Side-chain edits in a nanobody against ribosomal protein bS6

A tryptophan lies on a beta strand of cyanobacterial bS6, a protein of the small ribosomal subunit. The strands around its broad ring carry methionine, leucine, isoleucine and tyrosine, along with charged glutamate and arginine side chains. This surface is the target of a nanobody.

The target sequence is: MTNTYEMMFVLRPDLTQEQVNGQMRKYRDFLKENGAEKVSLEVWGKRRLAYPIQKFQEGIYILTYYTGDGSQVASIERDMRLGEEVLRYLTIKLDSDFDFEEKDIPSAPSTASESPIELPTPAAADSSPTEESSEEEVEVEETETPVEA

The starting nanobody is: EVQLVESGGGLVQPGGSLRLSCAASGFSFSGFAMSWVRQAPGKGLEWVATIKGGDGTTYYVDSVKGRFTISRDNAKKSLYLQMNSLRAEDTAVYYCARLPNLAIVIGNLGMYFHRGQGTLVTVSS

The two are predicted to dock like this:
Amino acid sequence: MTNTYEMMFVLRPDLTQEQVNGQMRKYRDFLKENGAEKVSLEVWGKRRLAYPIQKFQEGIYILTYYTGDGSQVASIERDMRLGEEVLRYLTIKLDSDFDFEEKDIPSAPSTASESPIELPTPAAADSSPTEESSEEEVEVEETETPVEA
Amino acid sequence: EVQLVESGGGLVQPGGSLRLSCAASGFSFSGFAMSWVRQAPGKGLEWVATIKGGDGTTYYVDSVKGRFTISRDNAKKSLYLQMNSLRAEDTAVYYCARLPNLAIVIGNLGMYFHRGQGTLVTVSS
Repeated sequence: MTNTYEMMFVLRPDLTQEQVNGQMRKYRDFLKENGAEKVSLEVWGKRRLAYPIQKFQEGIYILTYYTGDGSQVASIERDMRLGEEVLRYLTIKLDSDFDFEEKDIPSAPSTASESPIELPTPAAADSSPTEESSEEEVEVEETETPVEA
Repeated sequence: EVQLVESGGGLVQPGGSLRLSCAASGFSFSGFAMSWVRQAPGKGLEWVATIKGGDGTTYYVDSVKGRFTISRDNAKKSLYLQMNSLRAEDTAVYYCARLPNLAIVIGNLGMYFHRGQGTLVTVSS
């Protein structure tokens, strides 16, 4: 059986374009070597983090789709946890297959820049601080054990 | 290249109705979650409604429930917002936004990296 997975991973903001492309190729190749049939990775943007991670206040978000039987999820997330370039990751299984196209990742010598990658930033994208306070942990709906006693 | 073009805004009286449209191109429209967000004069962005890719499940901010309806036509790569019983506080620029599906699962509306230029809705007598 084959399912479609959506994964977002966040890279350090100080990577060059070549380093970002290299990370994307690394994880594309990892997924294909582990049985994924289709893999798509797309740079979505550089974005401020809700909390600093390893003293970084921004991250480069990569949206990933792949098809597989689910055995890939634990393996790639473990590999990302060990890598120092990846600050955060999250994978979900999609309800149904949706059609996505594999995207080309530039080859290593795309005349990579020596400076950090320039990405579009969403305007006013942090405008929902009043409503999104439950995304950190969805397991507990109401822990009435107050911690200030 | 991702393009989102909103249309259908205008001046309308309180209690009136308006239908917004968003034409999408440059991505696999049917697989992505899509949202409407709005920005009232002098205010930050406010999430209004989201529709999932796939099964088309819809979500709304409480202030518009029962009045607004989000819908999509995947064959036309179009997103819609039907706004009924409009109020003065609905006055805003409305934007169409593309989201990854995981944004819905974690409840993080700040993950919309792509949006259009907006269409103005003014509700006044």

All structures here, and all verdicts on whether an edit strengthens, weakens or preserves binding, are computed rather than measured. Numbering runs sequentially along each chain, without an antibody scheme. Edited residues always belong to the binder, and each mutant is built from and compared with the best design so far, the incumbent.

The first mutant changes Arg98 to Tyr and Asn101 to Pro, both in the CDR3 loop. Arg98 forms a salt bridge with target Glu42 and rests against Trp44, while Asn101 hydrogen-bonds to target Glu6 and touches Leu94. Engagement of the target is predicted to wane. In a different pose, Tyr98 still meets target Trp44 and Pro101 lies against target Glu6, Leu94 and Phe98. The salt bridge and hydrogen bonds are gone, however, which probably explains the loss.

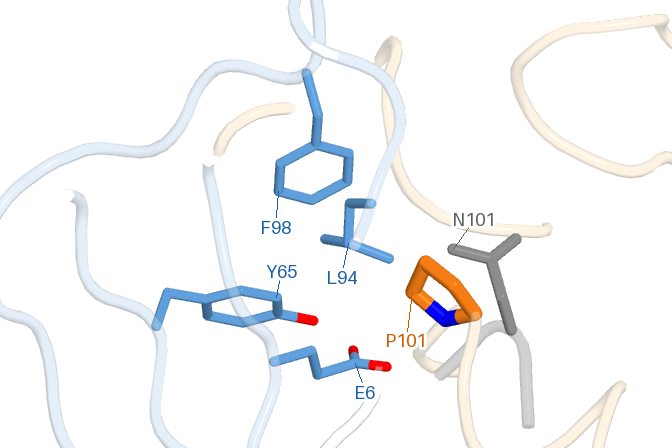
Asn101 to Pro, with the old side chain in gray, the new one in orange, and target Glu6, Tyr65, Leu94 and Phe98 in blue. Here and below, any dashes link polar atoms that lie close in one sampled model; some don't hold up in repeat predictions, and the text doesn't count them.

The next mutant combines Gly31 to Lys and Phe32 to Ile in CDR1 with Leu99 to Phe in CDR3. Phe32 sits against target Trp44, Leu63 and Tyr65, whereas Gly31 only grazes target Phe98, and Leu99 target Trp44. In predicted binding, this mutant is severely impaired. No reliable pose emerges. Removing a ring from an aromatic cluster is a plausible cause, but the edits cannot be separated.

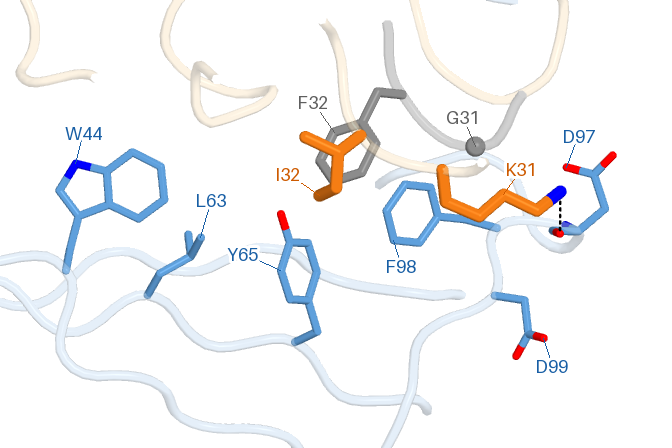
Phe32 to Ile and Gly31 to Lys, with target Trp44, Leu63, Tyr65 and Phe98.

Within CDR3, Arg98 to His comes with Gly107 to Val and Tyr112 to Pro. Arg98 pairs with target Glu42, Gly107 has no lasting contact, and Tyr112 brushes target Pro122 and Ala125. With these edits, affinity is expected to decrease. Pro112 gains a backbone hydrogen bond to target Trp44 and takes over binder Phe113's contacts with target Trp44, Arg47 and Tyr61. His98 stays on the tryptophan but forms no salt bridge, a likely cost.

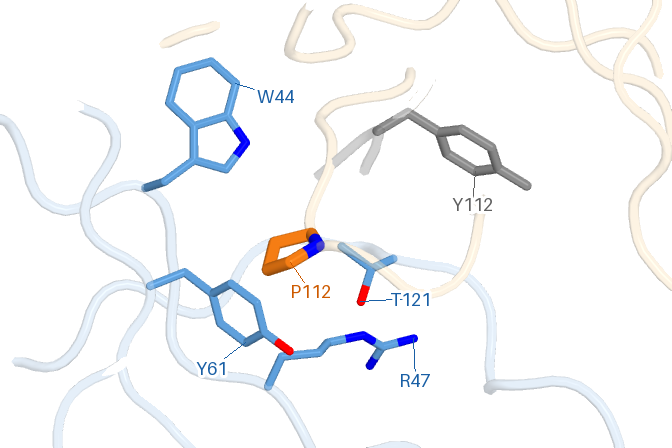
Tyr112 to Pro, with target Trp44, Arg47, Tyr61 and Thr121.

Another mutant pairs Arg98 to Leu, at the salt bridge, with Phe113 to Trp. Phe113 lies across target Trp44, Gly45, Arg47, Tyr61 and Pro122. The prediction is a looser binder than the incumbent. Its placement is uncertain, but leucine, like tyrosine, cannot offer target Glu42 a positive charge, and this may contribute.

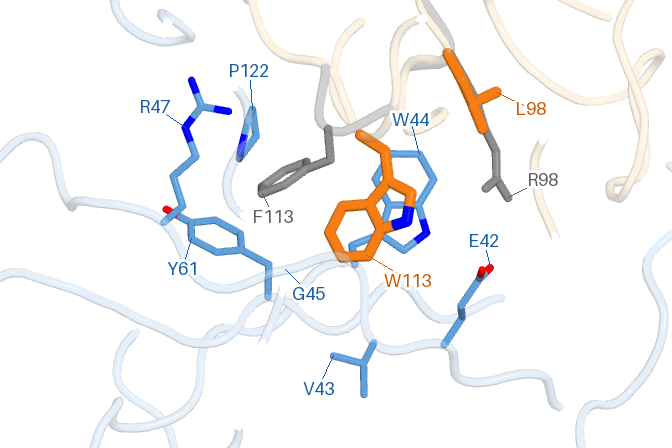
Phe113 to Trp and Arg98 to Leu, with target Glu42, Trp44, Arg47 and Tyr61.

Leu102 to Lys and Met111 to Glu alter two CDR3 residues that touch target Met8. Leu102 also meets target Ile92 and makes a backbone hydrogen bond to Glu6. Modeling suggests that the binder loses much of its affinity. No dependable structure results, though burying charges against nonpolar side chains would probably be costly.

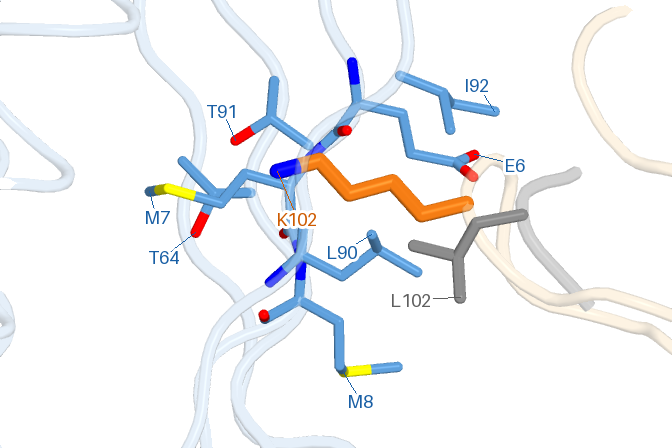
Leu102 to Lys, with target Glu6, Met8, Leu90 and Ile92.

Gly31 to Glu, at the edge of target Phe98, is combined with Phe113 to Tyr, on the target patch around Trp44 and Tyr61. Predicted engagement of the target weakens. Without a trustworthy pose, the contacts cannot say whether the new charge or the added hydroxyl is responsible.

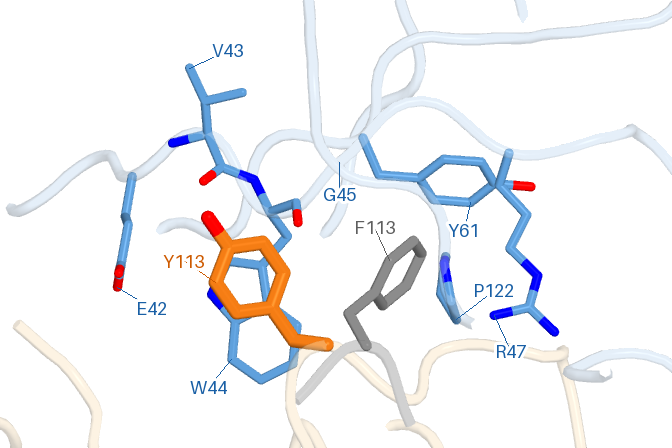
Phe113 to Tyr, with target Trp44, Gly45, Arg47 and Tyr61.

The following mutant changes Pro100 to Trp, Gly107 to His and Gly110 to Ile, all in CDR3. Pro100 nestles among target Met8, Trp44 and Leu63, while the glycines touch little or nothing. In computed binding, the mutant is greatly impaired. It cannot be placed with confidence, perhaps because tryptophan is too large for the space that proline fills.

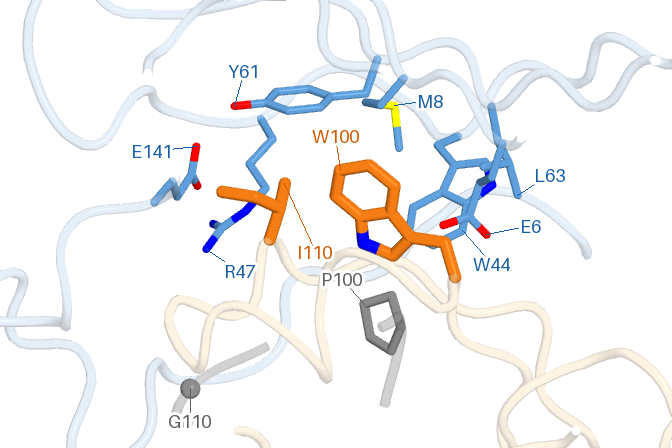
Pro100 to Trp and Gly110 to Ile, with target Met8, Trp44, Tyr61 and Leu63.

Leu102 to Ile is tried with Leu109 to Arg and Gly110 to Trp. Of these CDR3 residues, only Leu102 has firm contacts, with target Glu6, Met8 and Ile92. After these edits, affinity is expected to stay about the same. In a different pose, Ile102 adds target Met7 and Leu90, Arg109 reaches target Glu118, and Trp110 meets target Met8 and Tyr61. Additional contacts need not make a better design.

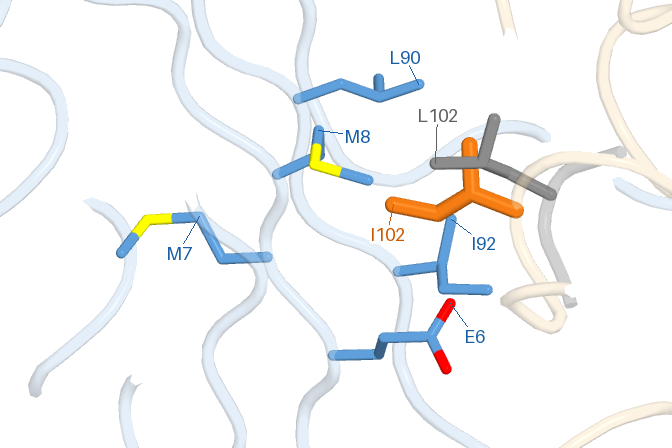
Leu102 to Ile, with target Glu6, Met7, Met8, Leu90 and Ile92.

Pro100 to Asn is paired with Asn108 to Tyr. The proline sits on the nonpolar patch beside target Trp44, and Asn108 has no regular partner on the target. The predicted result is a far looser binder than the incumbent. No pose is convincing, and a polar, more flexible residue may be a poor substitute for the proline ring.

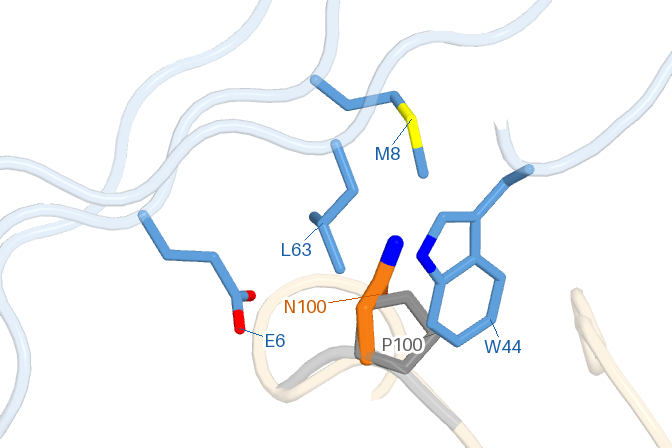
Pro100 to Asn, with target Glu6, Met8, Trp44 and Leu63.

Gly110 to Leu, made alone, replaces a residue that just skims target Ala125. Modeling suggests that the binder roughly retains its affinity. The pose shifts and binder Met111 reaches target Tyr61, but the leucine finds no stable contact, which may be why it adds nothing. The starting design is still the incumbent.

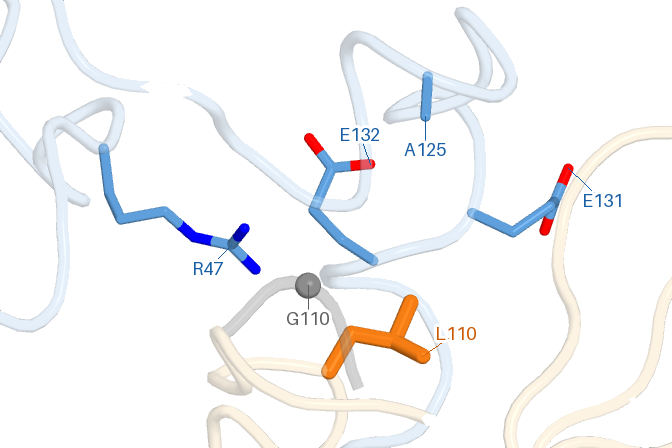
Gly110 to Leu, with target Arg47, Ala125, Glu131 and Glu132.

Gly31 to Ile is next combined with Leu102 to Ile. The glycine hardly reaches target Phe98, and the leucine rests on target Glu6, Met8 and Ile92. Engagement of the target is predicted to intensify, and this mutant becomes the incumbent. Ile31 now lies against target Tyr65, Leu94, Phe98 and Phe100, while Ile102 keeps the backbone hydrogen bond and picks up target Leu90. Filling the hydrophobic patch beside CDR1 is a likely explanation, although this pair does not isolate it.

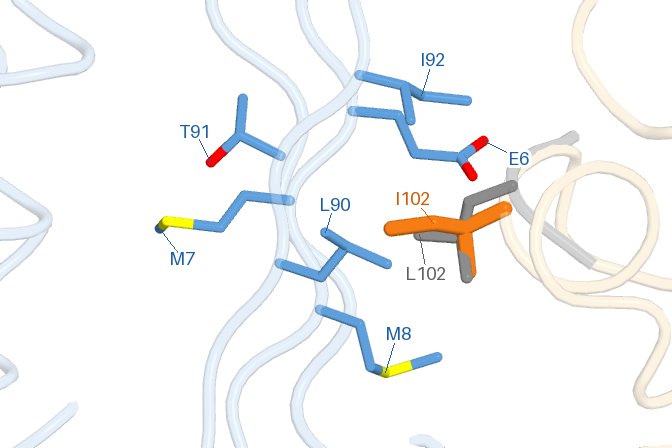
Leu102 to Ile, with target Glu6, Met8, Leu90, Thr91 and Ile92.

On that background come Ile102 to Leu, Tyr112 to Phe and Phe113 to Gly. Ile102 touches target Met8, Leu90 and Ile92, Tyr112 has no persistent contact, and Phe113 covers target Trp44, Gly45 and Arg47. In predicted binding, the mutant is improved, and all three edits are carried forward. Phe112 makes a backbone hydrogen bond to target Arg47 and meets Leu119 and Pro120, the last also touched by binder Leu45. Gly113 makes scant contact, so removing the ring may let its neighbor settle differently.

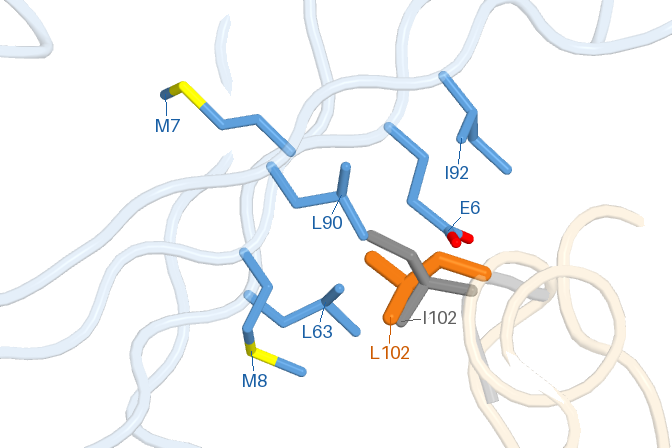
Ile102 to Leu, with target Glu6, Met8, Leu63, Leu90 and Ile92.

Asp55 to Tyr in CDR2 accompanies Gly107 to Ile and Met111 to Gln. Asp55 sits near the like charge of target Asp95, Gly107 has no steady partner, and Met111 now makes a backbone hydrogen bond to target Trp44. With these edits, affinity is expected to stay roughly level, so the incumbent stands. Ile107 touches target Thr121, and the Gln111 backbone bonds to that of target Leu119. The repulsion disappears, but so does a salt bridge from binder Lys52 to target Asp95, so gains and losses may cancel.

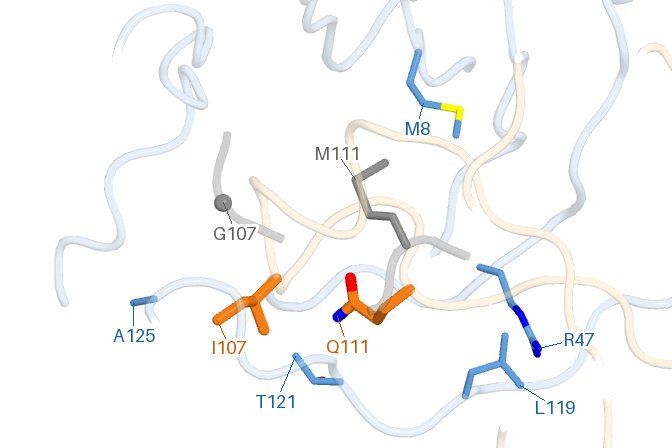
Met111 to Gln and Gly107 to Ile, with target Met8, Arg47, Leu119 and Thr121.

Gly113 to Asp changes a residue in faint contact with target Trp44 and Ile117. The prediction is a tighter binder than the incumbent, and the edit is kept. Asp113 rests against target Trp44, and the shifted pose brings binder Asn101 against target Glu6. Target Arg47 is nearby, but no salt bridge appears, so the benefit may come from packing and loop position.

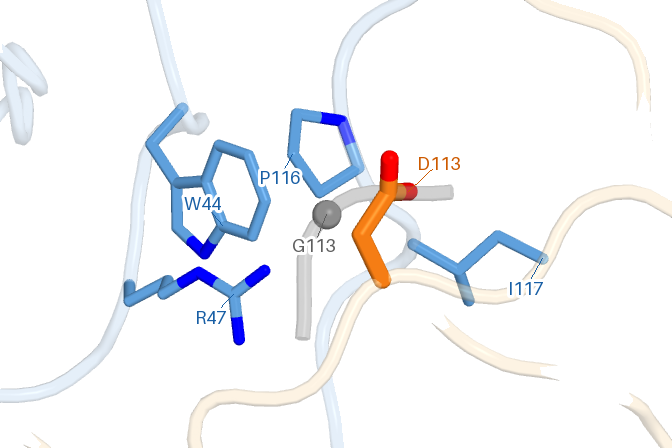
Gly113 to Asp, with target Trp44, Arg47, Pro116 and Ile117.

Leu102 to Ile is now made alone, where the leucine touches target Glu6, Met8 and Ile92. Modeling suggests that the binder keeps about the same affinity, and leucine stays. Isoleucine adds target Met7 and Leu90 to no evident advantage. The two side chains seem interchangeable, which points to Ile31 as the source of the gain when it was paired with Ile102.

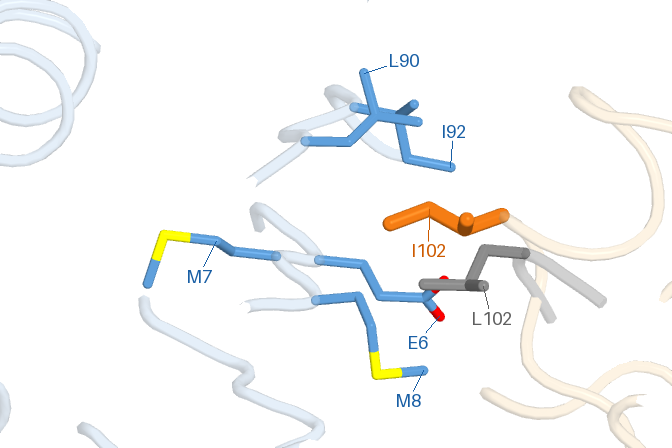
Leu102 to Ile, beside target Glu6, Met7, Met8, Leu90 and Ile92.

Pro100 to His replaces the ring lying on target Trp44 and Leu63. Predicted engagement of the target falls sharply, and no credible pose remains. Here the loss belongs to one position. As with tryptophan and asparagine, the likely difficulty is that histidine reproduces neither proline's compact nonpolar shape nor its restraint on the backbone.

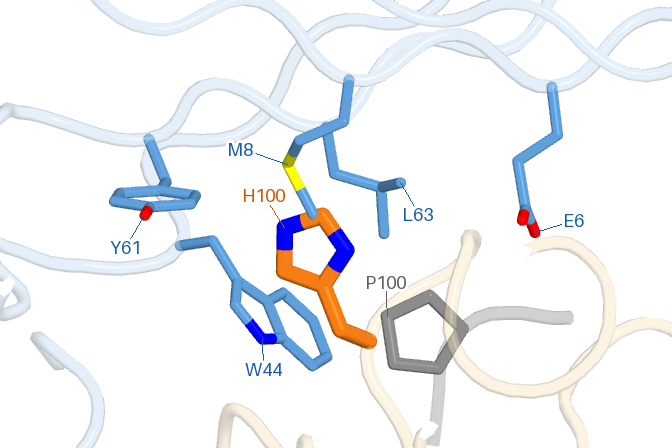
Pro100 to His, with target Met8, Trp44, Tyr61 and Leu63.

Gly53 to Ala adds a methyl group in CDR2, where the glycine lightly touches target Phe98. In computed binding, the mutant is essentially unchanged, and it is not kept. Alanine does lean on that ring, but the added surface is probably too small to matter.

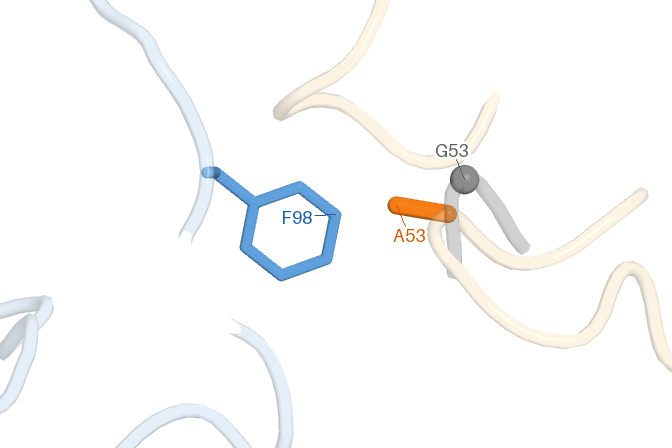
Gly53 to Ala, with target Phe98.

Asn101 to Thr comes with Ile106 to Arg and Gly107 to Lys. Asn101 hydrogen-bonds to target Glu6, Ile106 grazes target Leu90, and Gly107 has no consistent contact. With these edits, affinity is expected to decrease greatly. The pose is unresolved, so the cause is uncertain: threonine may fail to reach the glutamate, or the new charges may sit poorly near a nonpolar surface.

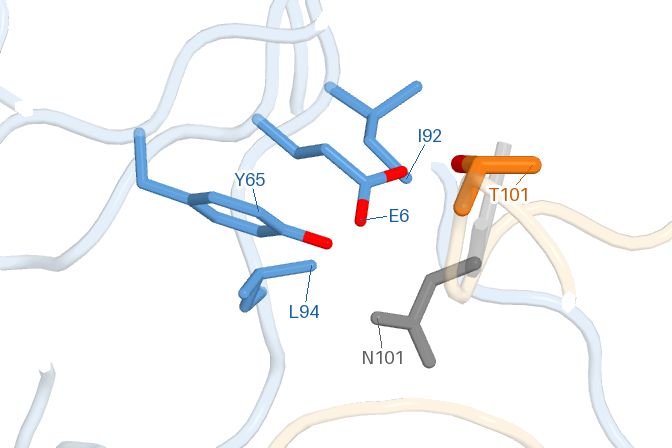
Asn101 to Thr, with target Glu6, Tyr65, Ile92 and Leu94.

The best design overall differs from the start by Gly31 to Ile, Tyr112 to Phe and Phe113 to Asp. It is predicted to bind far better than the start, and its interface is modeled with confidence.

Its sequence is: EVQLVESGGGLVQPGGSLRLSCAASGFSFSIFAMSWVRQAPGKGLEWVATIKGGDGTTYYVDSVKGRFTISRDNAKKSLYLQMNSLRAEDTAVYYCARLPNLAIVIGNLGMFDHRGQGTLVTVSS

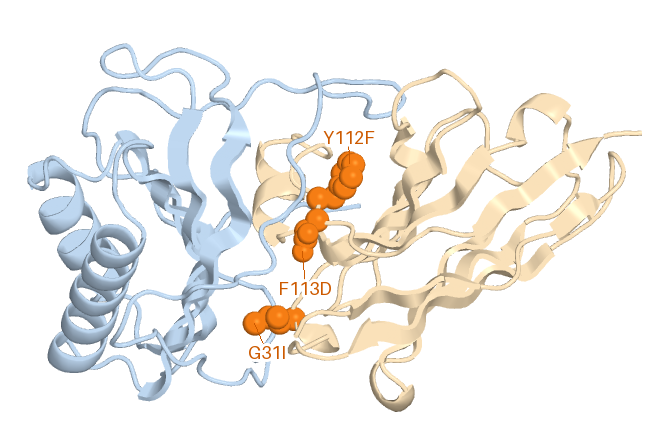
The whole final complex, with the target in pale blue, the binder in pale orange, and the side chains that differ from the start as orange spheres.

The predictions favor a binder that covers this target's nonpolar surface and satisfies the acidic residues around it. On the target's Trp44 and Leu63, they favor proline at binder position 100, supported by an aromatic ring at 32. Binder position 102 suits leucine or isoleucine against target Met8 and Ile92, and position 31 suits a hydrophobic side chain reaching target Tyr65, Leu94, Phe98 and Phe100. The favored polar partners are binder Arg98 for target Glu42 and binder Asn101 for target Glu6, though these, like Phe32, are tested only in combined edits.

Farther along CDR3, the predictions favor Phe112, with its backbone bond to target Arg47, followed by aspartate, with no need for a ring at 113. Extra bulk at binder positions 53 and 110 brings no clear benefit. The predictions argue most clearly against replacing Pro100, and more tentatively against removing the partners of the two target glutamates or placing charges at binder positions 31, 102 and 111.